Fitting an antibody Fv to a bacterial DUF2007 protein

How does an antibody cover a surface where greasy side chains lie among charges and exposed backbone? That is the problem posed by the helices and loops of this bacterial DUF2007 domain-containing protein. All structures and binding outcomes here are computed estimates, and none has been measured.

Target sequence: MDMKVFQAFETVQERARYLLQQEITTKVDIVDLTPVARACIGDINLPIVGAKGETDEQVIAKAKAWLQEAAGGEA

Starting Fv: VH: EVQLVQSGAEVKKPGESLKISCKGSGYKFLFYAVGWVRQMPGKGLEWMGDILAFFGHITYSEKFKVQVTISADKSISTAYLQWSSLKASDTAMYYCARNNHSDLSMDITMLDYWGQGTLVTVSS VL: DIVMTQTPLSLSVTPGQPASISCRSSQSVLGNFGDNALHWYLQKPGQSPQLLIYKASNRFSGVPDRFSGSGSGTDFTLKISRVEAEDVGVYYCSQDLYGRVTFGQGTKVEIK

This is the structural model for those sequences.
């Protein structure tokens, strides 16, 4: 991901479309003393975490759905 | 236009339950979190927590974590703040506000649009 | 929790004169991408709070250019170049670094 390109977008919709073209990964985060998977793209931490027992793939799918909503989905 | 419209003022007695609402319109409700802010009479602002309704992810301030329940009904674009047993000390103005995720990260957000407030009065 | 401390807590200003409000955080509110998670709100009498300044220095939509913000890290300032009657109310700074929000105590601004 190119942060200069990302930061140049003026709308949430454009940013979301750009992020949907990038590789979404996970990292371990601690929420209420519980380790969970957090979706991220490079250094960007998304506000998407897994519930207990969710796989990395399920968390990545949640992040994609959330970004699609931001991008307008059917737009 | 972004709007958050809250339910009307409430007069309650200690021990009663209460659920107040905040309906968002004019934006993609499911994308943005809705935060709750308390203002006790003559006092400042206190963040209580927020909810990202898309998946029901809730963050609570430690002070309020066991005192209130935050929830949402995404089918009607509405967030809720709820008490199971009100105390006189819960008398306050309660605001909802939209948490702006303009950079699509948790790094920095801001409460950009606010509801009109719901006055809750709890008295014997 | 990050504690936000405002000074002064009360300010009486002659119309047309400048005003300055300070906000200090107990730890840095500088985010990972070089922006400060520091915002300013105005609550006019009988109204909801409204966002004035976000990320230390950016004016929100519709905010007059007599409002400006500055600072970085732990020390921040809101300035009103010429106070008008409509500017009366309580000003709050806030931080929201990593999804948790705290507010300053508020600064009440009055005319006369």
């Amino acid at each position: 991901m190119d942060m200069k390109v990302f930061q140049a977008f003026e709308t949430v919709q454009e940013r979301a479309r750009y992020l949907l073209q990038q590789e979404i990964t996970t990292k371990v985060d601690i929420v209420d003393l519980t380790p969970v998977a957090r979706a991220c793209i490079g250094d960007i931490n998304l506000p998407i975490v897994g519930a207990k027992g969710e796989t990395d793939e399920q968390v990545i799918a949640k992040a994609k759905a959330w970004l699609q909503e931001a991008a307008g989905g059917e737009a | 236009e972004v709007q958050l419209v809250q339910s009307g003022a409430e007069v309650k007695k200690p021990g009663e339950s209460l659920k107040i609402s905040c309906k968002g319109s004019g934006y993609k409700f499911l994308f943005y979190a809705v935060g709750w802010v308390r203002q006790m009479p003559g006092k400042g602002l206190e963040w209580m927590g927020d909810i990202l309704a898309f998946f029901g992810h809730i963050t609570y301030s430690e002070k309020f974590k066991v005192q209130v329940t935050i929830s949402a009904d995404k089918s009607i674009s509405t967030a809720y703040l709820q008490w199971s047993s009100l105390k006189a000390s819960d008398t306050a103005m309660y605001y909802c506000a939209r948490n702006n995720h303009s950079d699509l990260s948790m790094d920095i957000t801001m409460l950009d649009y606010w509801g009109q407030g719901t006055l809750v009065t709890v008295s014997s | 929790d990050i504690v936000m401390t405002q000074t002064p807590l009360s300010l009486s200003v002659t119309p047309g004169q400048p005003a300055s409000i300070s906000c200090r955080s107990s730890q840095s509110v500088l985010g990972n991408f070089g922006d400060n998670a520091l915002h300013w709100y105005l609550q006019k009498p009988g109204q909801s709070p409204q966002l004035l300044i976000y990320k230390a220095s950016n004016r929100f939509s519709g905010v007059p250019d007599r409002f400006s913000g500055s600072g970085s890290g732990t020390d921040f300032t809101l300035k009103i170049s010429r106070v008008e009657a409509e500017d009366v109310g309580v000003y709050y700074c806030s931080q929201d670094l990593y999804g948790r929000v705290t507010f300053g105590q508020g600064t009440k601004v009055e005319i006369k």

Numbering is sequential along each chain. Antibody residues carry VH or VL, and unlabelled residues are the target's. At the start, CDR-H1 and CDR-H2 meet the helix bearing Trp66, CDR-H3 spans the Arg15 helix and the Pro47 loop, and CDR-L1 rests near Ile44. Each mutant is built on the running best and compared with it.

VH F31V, in CDR-H1, ranks far higher than the start. The phenylalanine lies against Val12, Trp66 and Ala70, whereas valine sits against Glu69 and Ala70 and keeps the backbone hydrogen bond to Trp66. A compact side chain may let the loop settle more comfortably on this helix. The mutant becomes the running best.

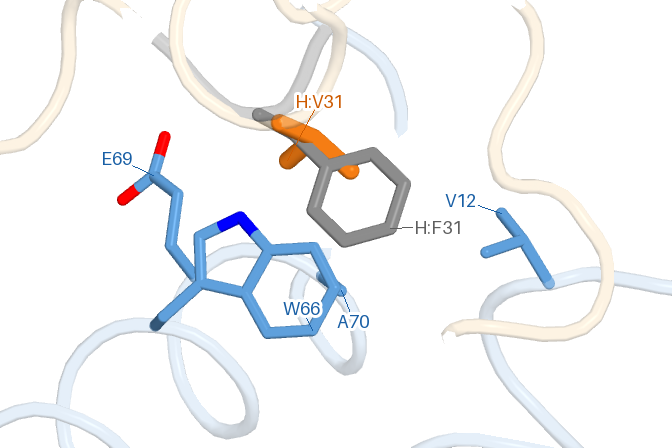
VH F31V, old side chain gray and new orange, with target Val12, Trp66, Glu69 and Ala70 in blue. These views use one predicted model apiece and draw its polar contacts as dashes; the description keeps to bonds found in a majority of the models.

VH L52P + F54D, in CDR-H2, is disfavored by the calculation and dropped. Proline loses the leucine's contact with Pro47. Aspartate only grazes Lys62, where the ring covered Ala65, Trp66 and Glu69. Lost nonpolar contact is a likely cause, though either mutation could be responsible.

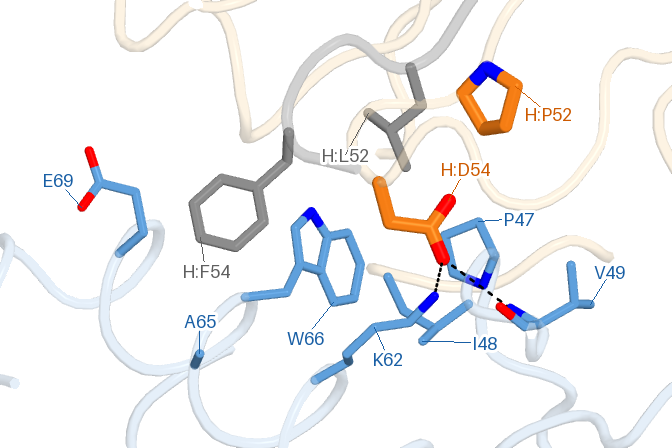
VH L52P + F54D with Pro47, Lys62, Ala65, Trp66 and Glu69.

VH H101Y, in CDR-H3, ranks about level and is not kept. Histidine skims Val12, Pro47 and Trp66, while tyrosine rests more fully on Pro47, without evident benefit.

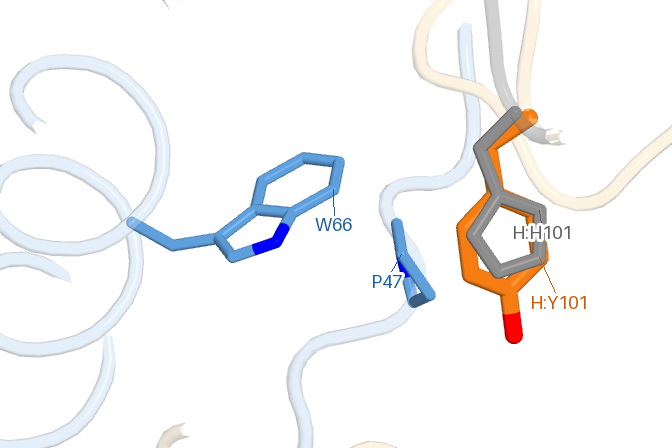
VH H101Y beside Pro47 and Trp66.

VH K28F + M106K is computed to be strongly unfavorable and is discarded. In CDR-H1, phenylalanine touches Gln13 but gives up the lysine's contacts with Glu74 and Ala75 and its hydrogen bond to the Gly73 backbone. In CDR-H3, the new lysine retains methionine's contacts with Arg38, Asn45 and Pro47, but brings a positive charge close to Arg38. Repulsion plausibly contributes.

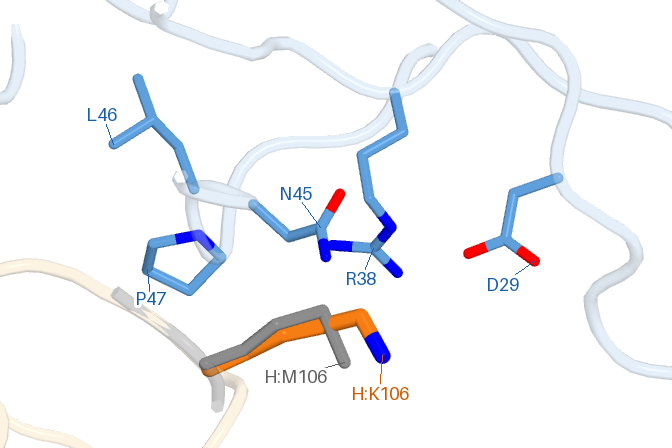
VH M106K with Arg38, Asn45 and Pro47.

VH L104F + VL F33L leaves the ranking essentially unchanged, so the running best stands. VH Leu104, in CDR-H3, nestles between helices among Val12, Arg15, Ala16, Leu19 and Trp66, and phenylalanine reaches Leu67 and Ala70 as well. In CDR-L1, leucine keeps Asp43 but loses Met3 and Ile44. Both mutations may be tolerated, or their effects may cancel.

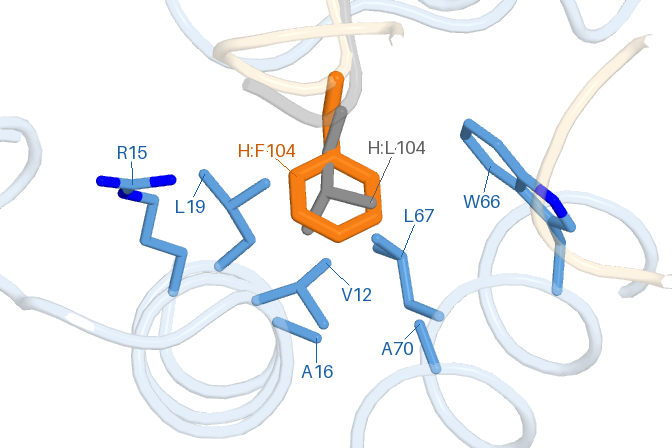
VH L104F among Val12, Leu19, Trp66, Leu67 and Ala70.

VH V31K + M106D is far less likely to bind, by the model, and is set aside. The mutant cannot be placed reliably on the target, so its contacts are unknown. Both mutations put charge where nonpolar side chains lay, against Glu69 and Ala70 and along the Pro47 loop. Stripping water from those charges may be costly.

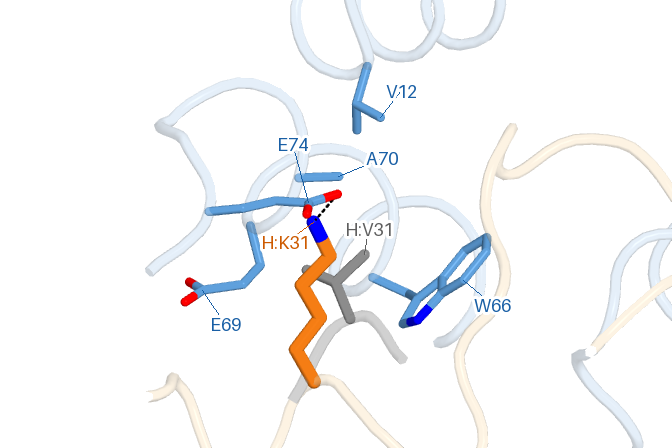
VH V31K with Trp66, Glu69 and Ala70.

VH F55N + M106V is expected to be a stronger binder, and both mutations carry forward. In CDR-H2, asparagine trades the ring's packing against Ile48 and Lys62 for light contact with Pro47, Ile48 and Val49, while neighbouring VH Phe54 gains Ile48 and loses Glu69. Valine preserves methionine's contact with Pro47 and the backbone-to-backbone hydrogen bond with Asn45. Its branched shape may suit that pairing, but the credit cannot be divided.

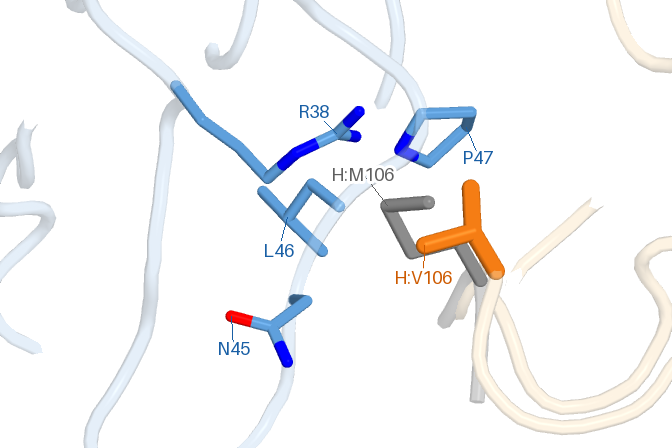
VH M106V with Arg38, Asn45, Leu46 and Pro47.

VH F54Q + L104A ranks far lower and is dropped. No dependable arrangement of the complex emerges. In the running best, VH Phe54 covers Ile48, Ala65 and Trp66, and VH Leu104 fills the space between the helices, so a polar amide and a small methyl group probably weaken two hydrophobic anchors at once.

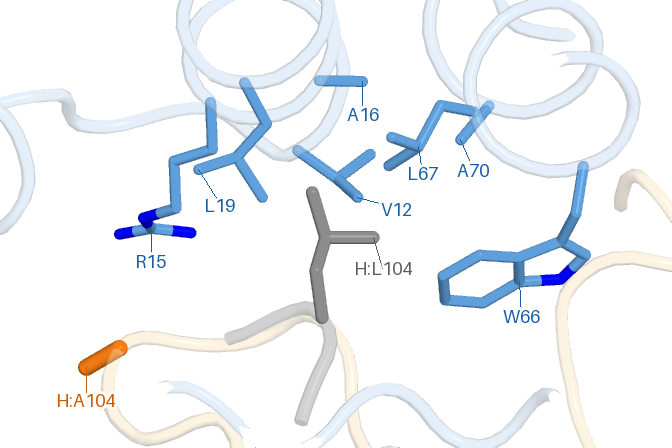
VH L104A, overlaid on the earlier design's pose, with Val12, Arg15, Leu19 and Trp66.

VH L104Q + VL F33M is heavily disfavored by the calculation and goes no further. Glutamine abandons the leucine's pocket contacts and merely brushes Phe6 and Arg15, and VH Val106 loses its backbone bond to Asn45. Methionine keeps Met3 and Ile44 but not Asp43. A polar group at a largely greasy pocket seems the likelier problem, although it is not tested alone.

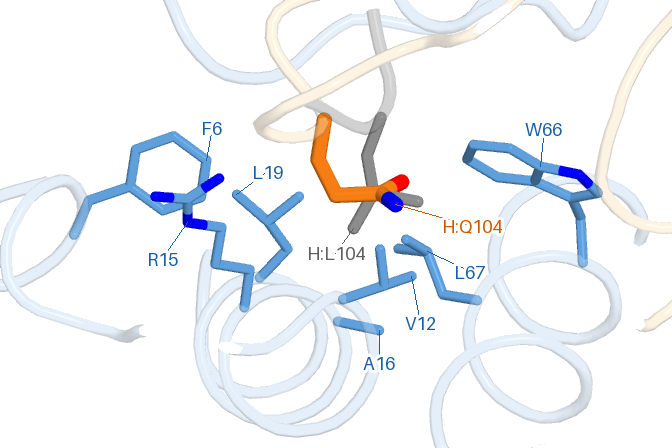
VH L104Q with Phe6, Arg15, Leu19 and Trp66.

VL F33N is computed to be roughly neutral and is not adopted. Packing against Met3, Asp43 and Ile44 gives way to faint contact with Met3 and Gln7. This suggests that the CDR-L1 ring contributes little, and it strengthens the suspicion of VH Gln104 in the previous mutant.

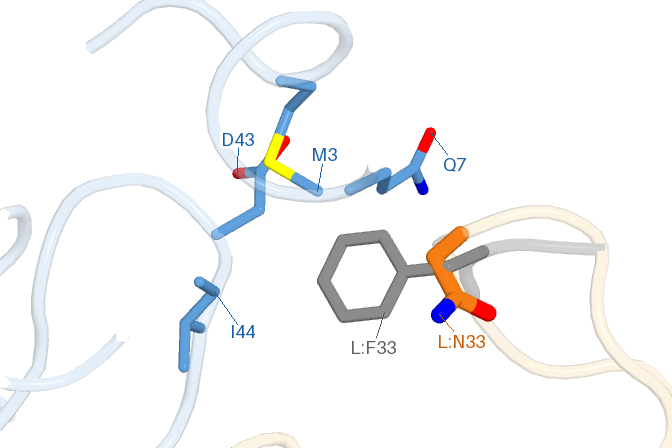
VL F33N with Met3, Gln7, Asp43 and Ile44.

VH H101F + VL D96N is favored by the calculation and becomes the running best. Phenylalanine lies on Pro47, as histidine does in the parent, and VL position 96, in CDR-L3, has no stable target contact either way. The differences appear nearby. VH Asp103 gains contact with Phe6 and a salt bridge to Arg15, and VH Ser105 bonds to the Asn45 backbone, while VH Ser102 and VH Asp107 lose hydrogen bonds to Arg15 and Asn45, respectively. Either mutation might act by reshaping CDR-H3.

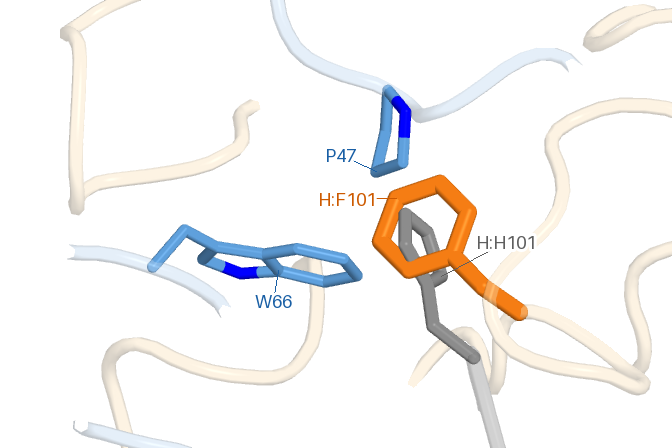
VH H101F beside Pro47 and Trp66.

VH V31I + F101I is expected to be a weaker binder and is not kept. Both isoleucines retain their predecessors' contacts and add packing against Trp66. VH Ile31 makes a backbone hydrogen bond to that tryptophan as VH Leu30 loses one. Crowding around Trp66 is possible, and more contact need not mean a better fit.

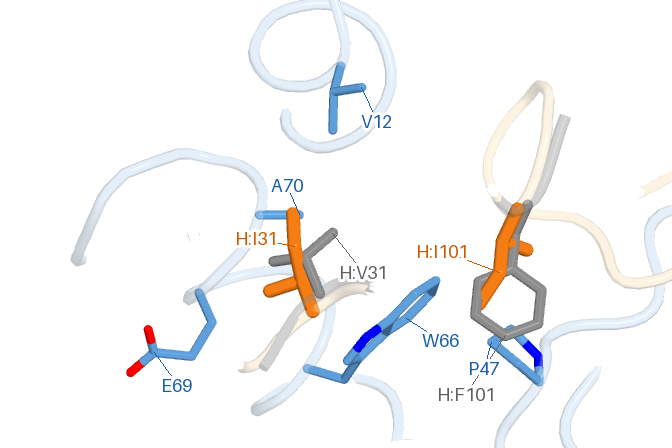
VH V31I + F101I with Pro47, Trp66, Glu69 and Ala70.

VH G26F + Y27L, in CDR-H1, ranks lower and is discarded. VH position 26 stays clear of the target, and leucine loses only the tyrosine's glancing touch on Ala75. The contacts do not explain the result, which might reflect altered loop shape.

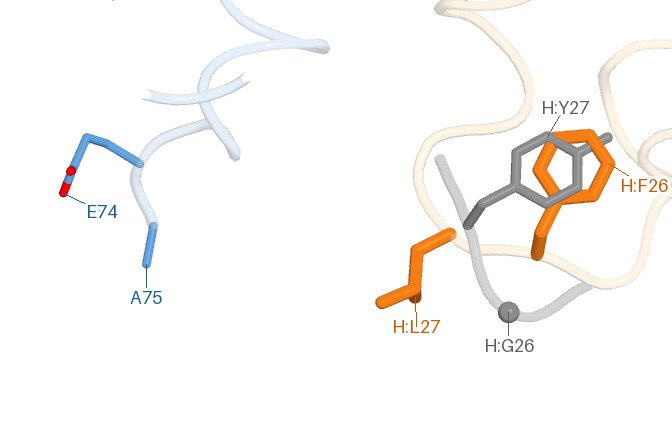
VH G26F + Y27L with Glu74 and Ala75.

VH G26H is about as likely to bind, by the model, as the running best, which stays. Neither residue engages the target steadily. Glycine thus seems dispensable, pointing to the phenylalanine or the lost tyrosine in the preceding pair.

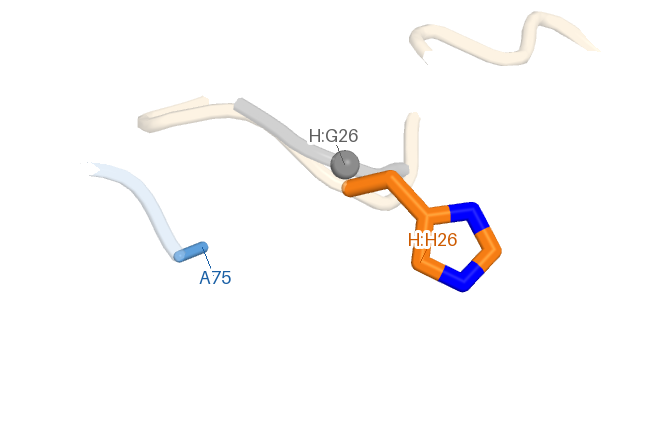
VH G26H with Ala75.

VH L52Y is computed to be unfavorable, and leucine is retained. Leucine touches Pro47 alone, while tyrosine adds Ile48 and Trp66 and hydrogen-bonds to the latter. However, VH Leu30 again loses its backbone bond to Trp66, so the larger side chain may disturb an arrangement that already fits.

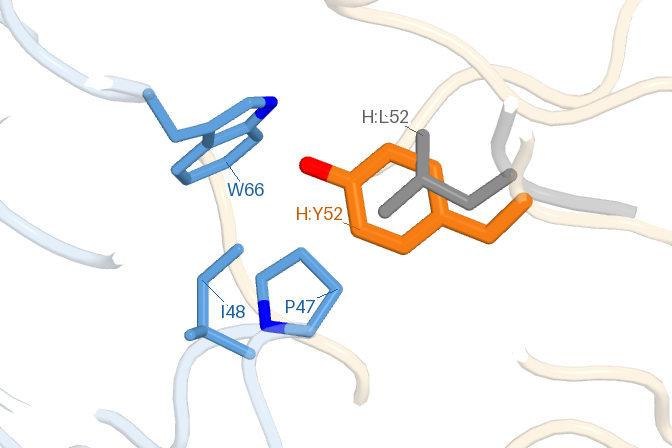
VH L52Y with Pro47, Ile48 and Trp66.

The overall best design carries VH F31V + F55N + H101F + M106V and VL D96N. It ranks far higher than the start, and its interface is predicted with confidence.

Final Fv: VH: EVQLVQSGAEVKKPGESLKISCKGSGYKFLVYAVGWVRQMPGKGLEWMGDILAFNGHITYSEKFKVQVTISADKSISTAYLQWSSLKASDTAMYYCARNNFSDLSVDITMLDYWGQGTLVTVSS VL: DIVMTQTPLSLSVTPGQPASISCRSSQSVLGNFGDNALHWYLQKPGQSPQLLIYKASNRFSGVPDRFSGSGSGTDFTLKISRVEAEDVGVYYCSQNLYGRVTFGQGTKVEIK

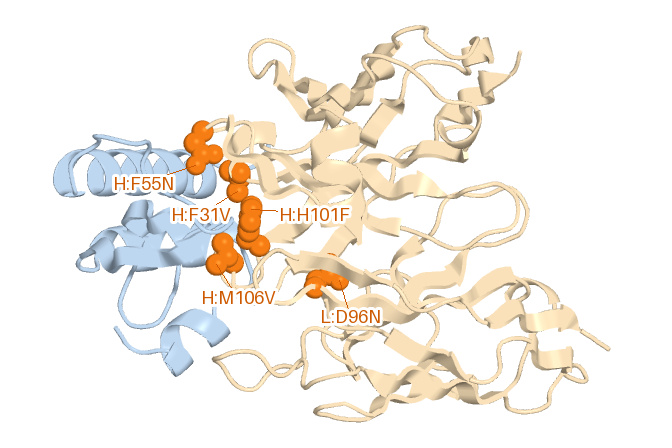
The final complex, with the target pale blue, the Fv pale orange and side chains that differ from the start as orange spheres.

The predictions favor well-fitted nonpolar cover over Trp66, Pro47 and the pocket between the helices. That means leucine or perhaps phenylalanine at VH 104, an aromatic ring at VH 54, leucine at VH 52 and compact valine at VH 31. Valine at VH 106 and phenylalanine at VH 101 cover Pro47, each favored together with its partner mutation. Polar links surround this core: hydrogen bonds to Trp66 and the Asn45 backbone, and salt bridges from VH Asp103 to Arg15, VH Lys28 to Glu69 and framework VH Lys65 to Asp32. VL 33 appears forgiving.

The calculation disfavors mutants that put charge at VH 31 or 106, make VH 54 polar, or make VH 104 tiny or polar, though each of these is seen only in a pair. It also argues against extra bulk from VH 31 or 52 beside Trp66, even when that bulk adds contacts.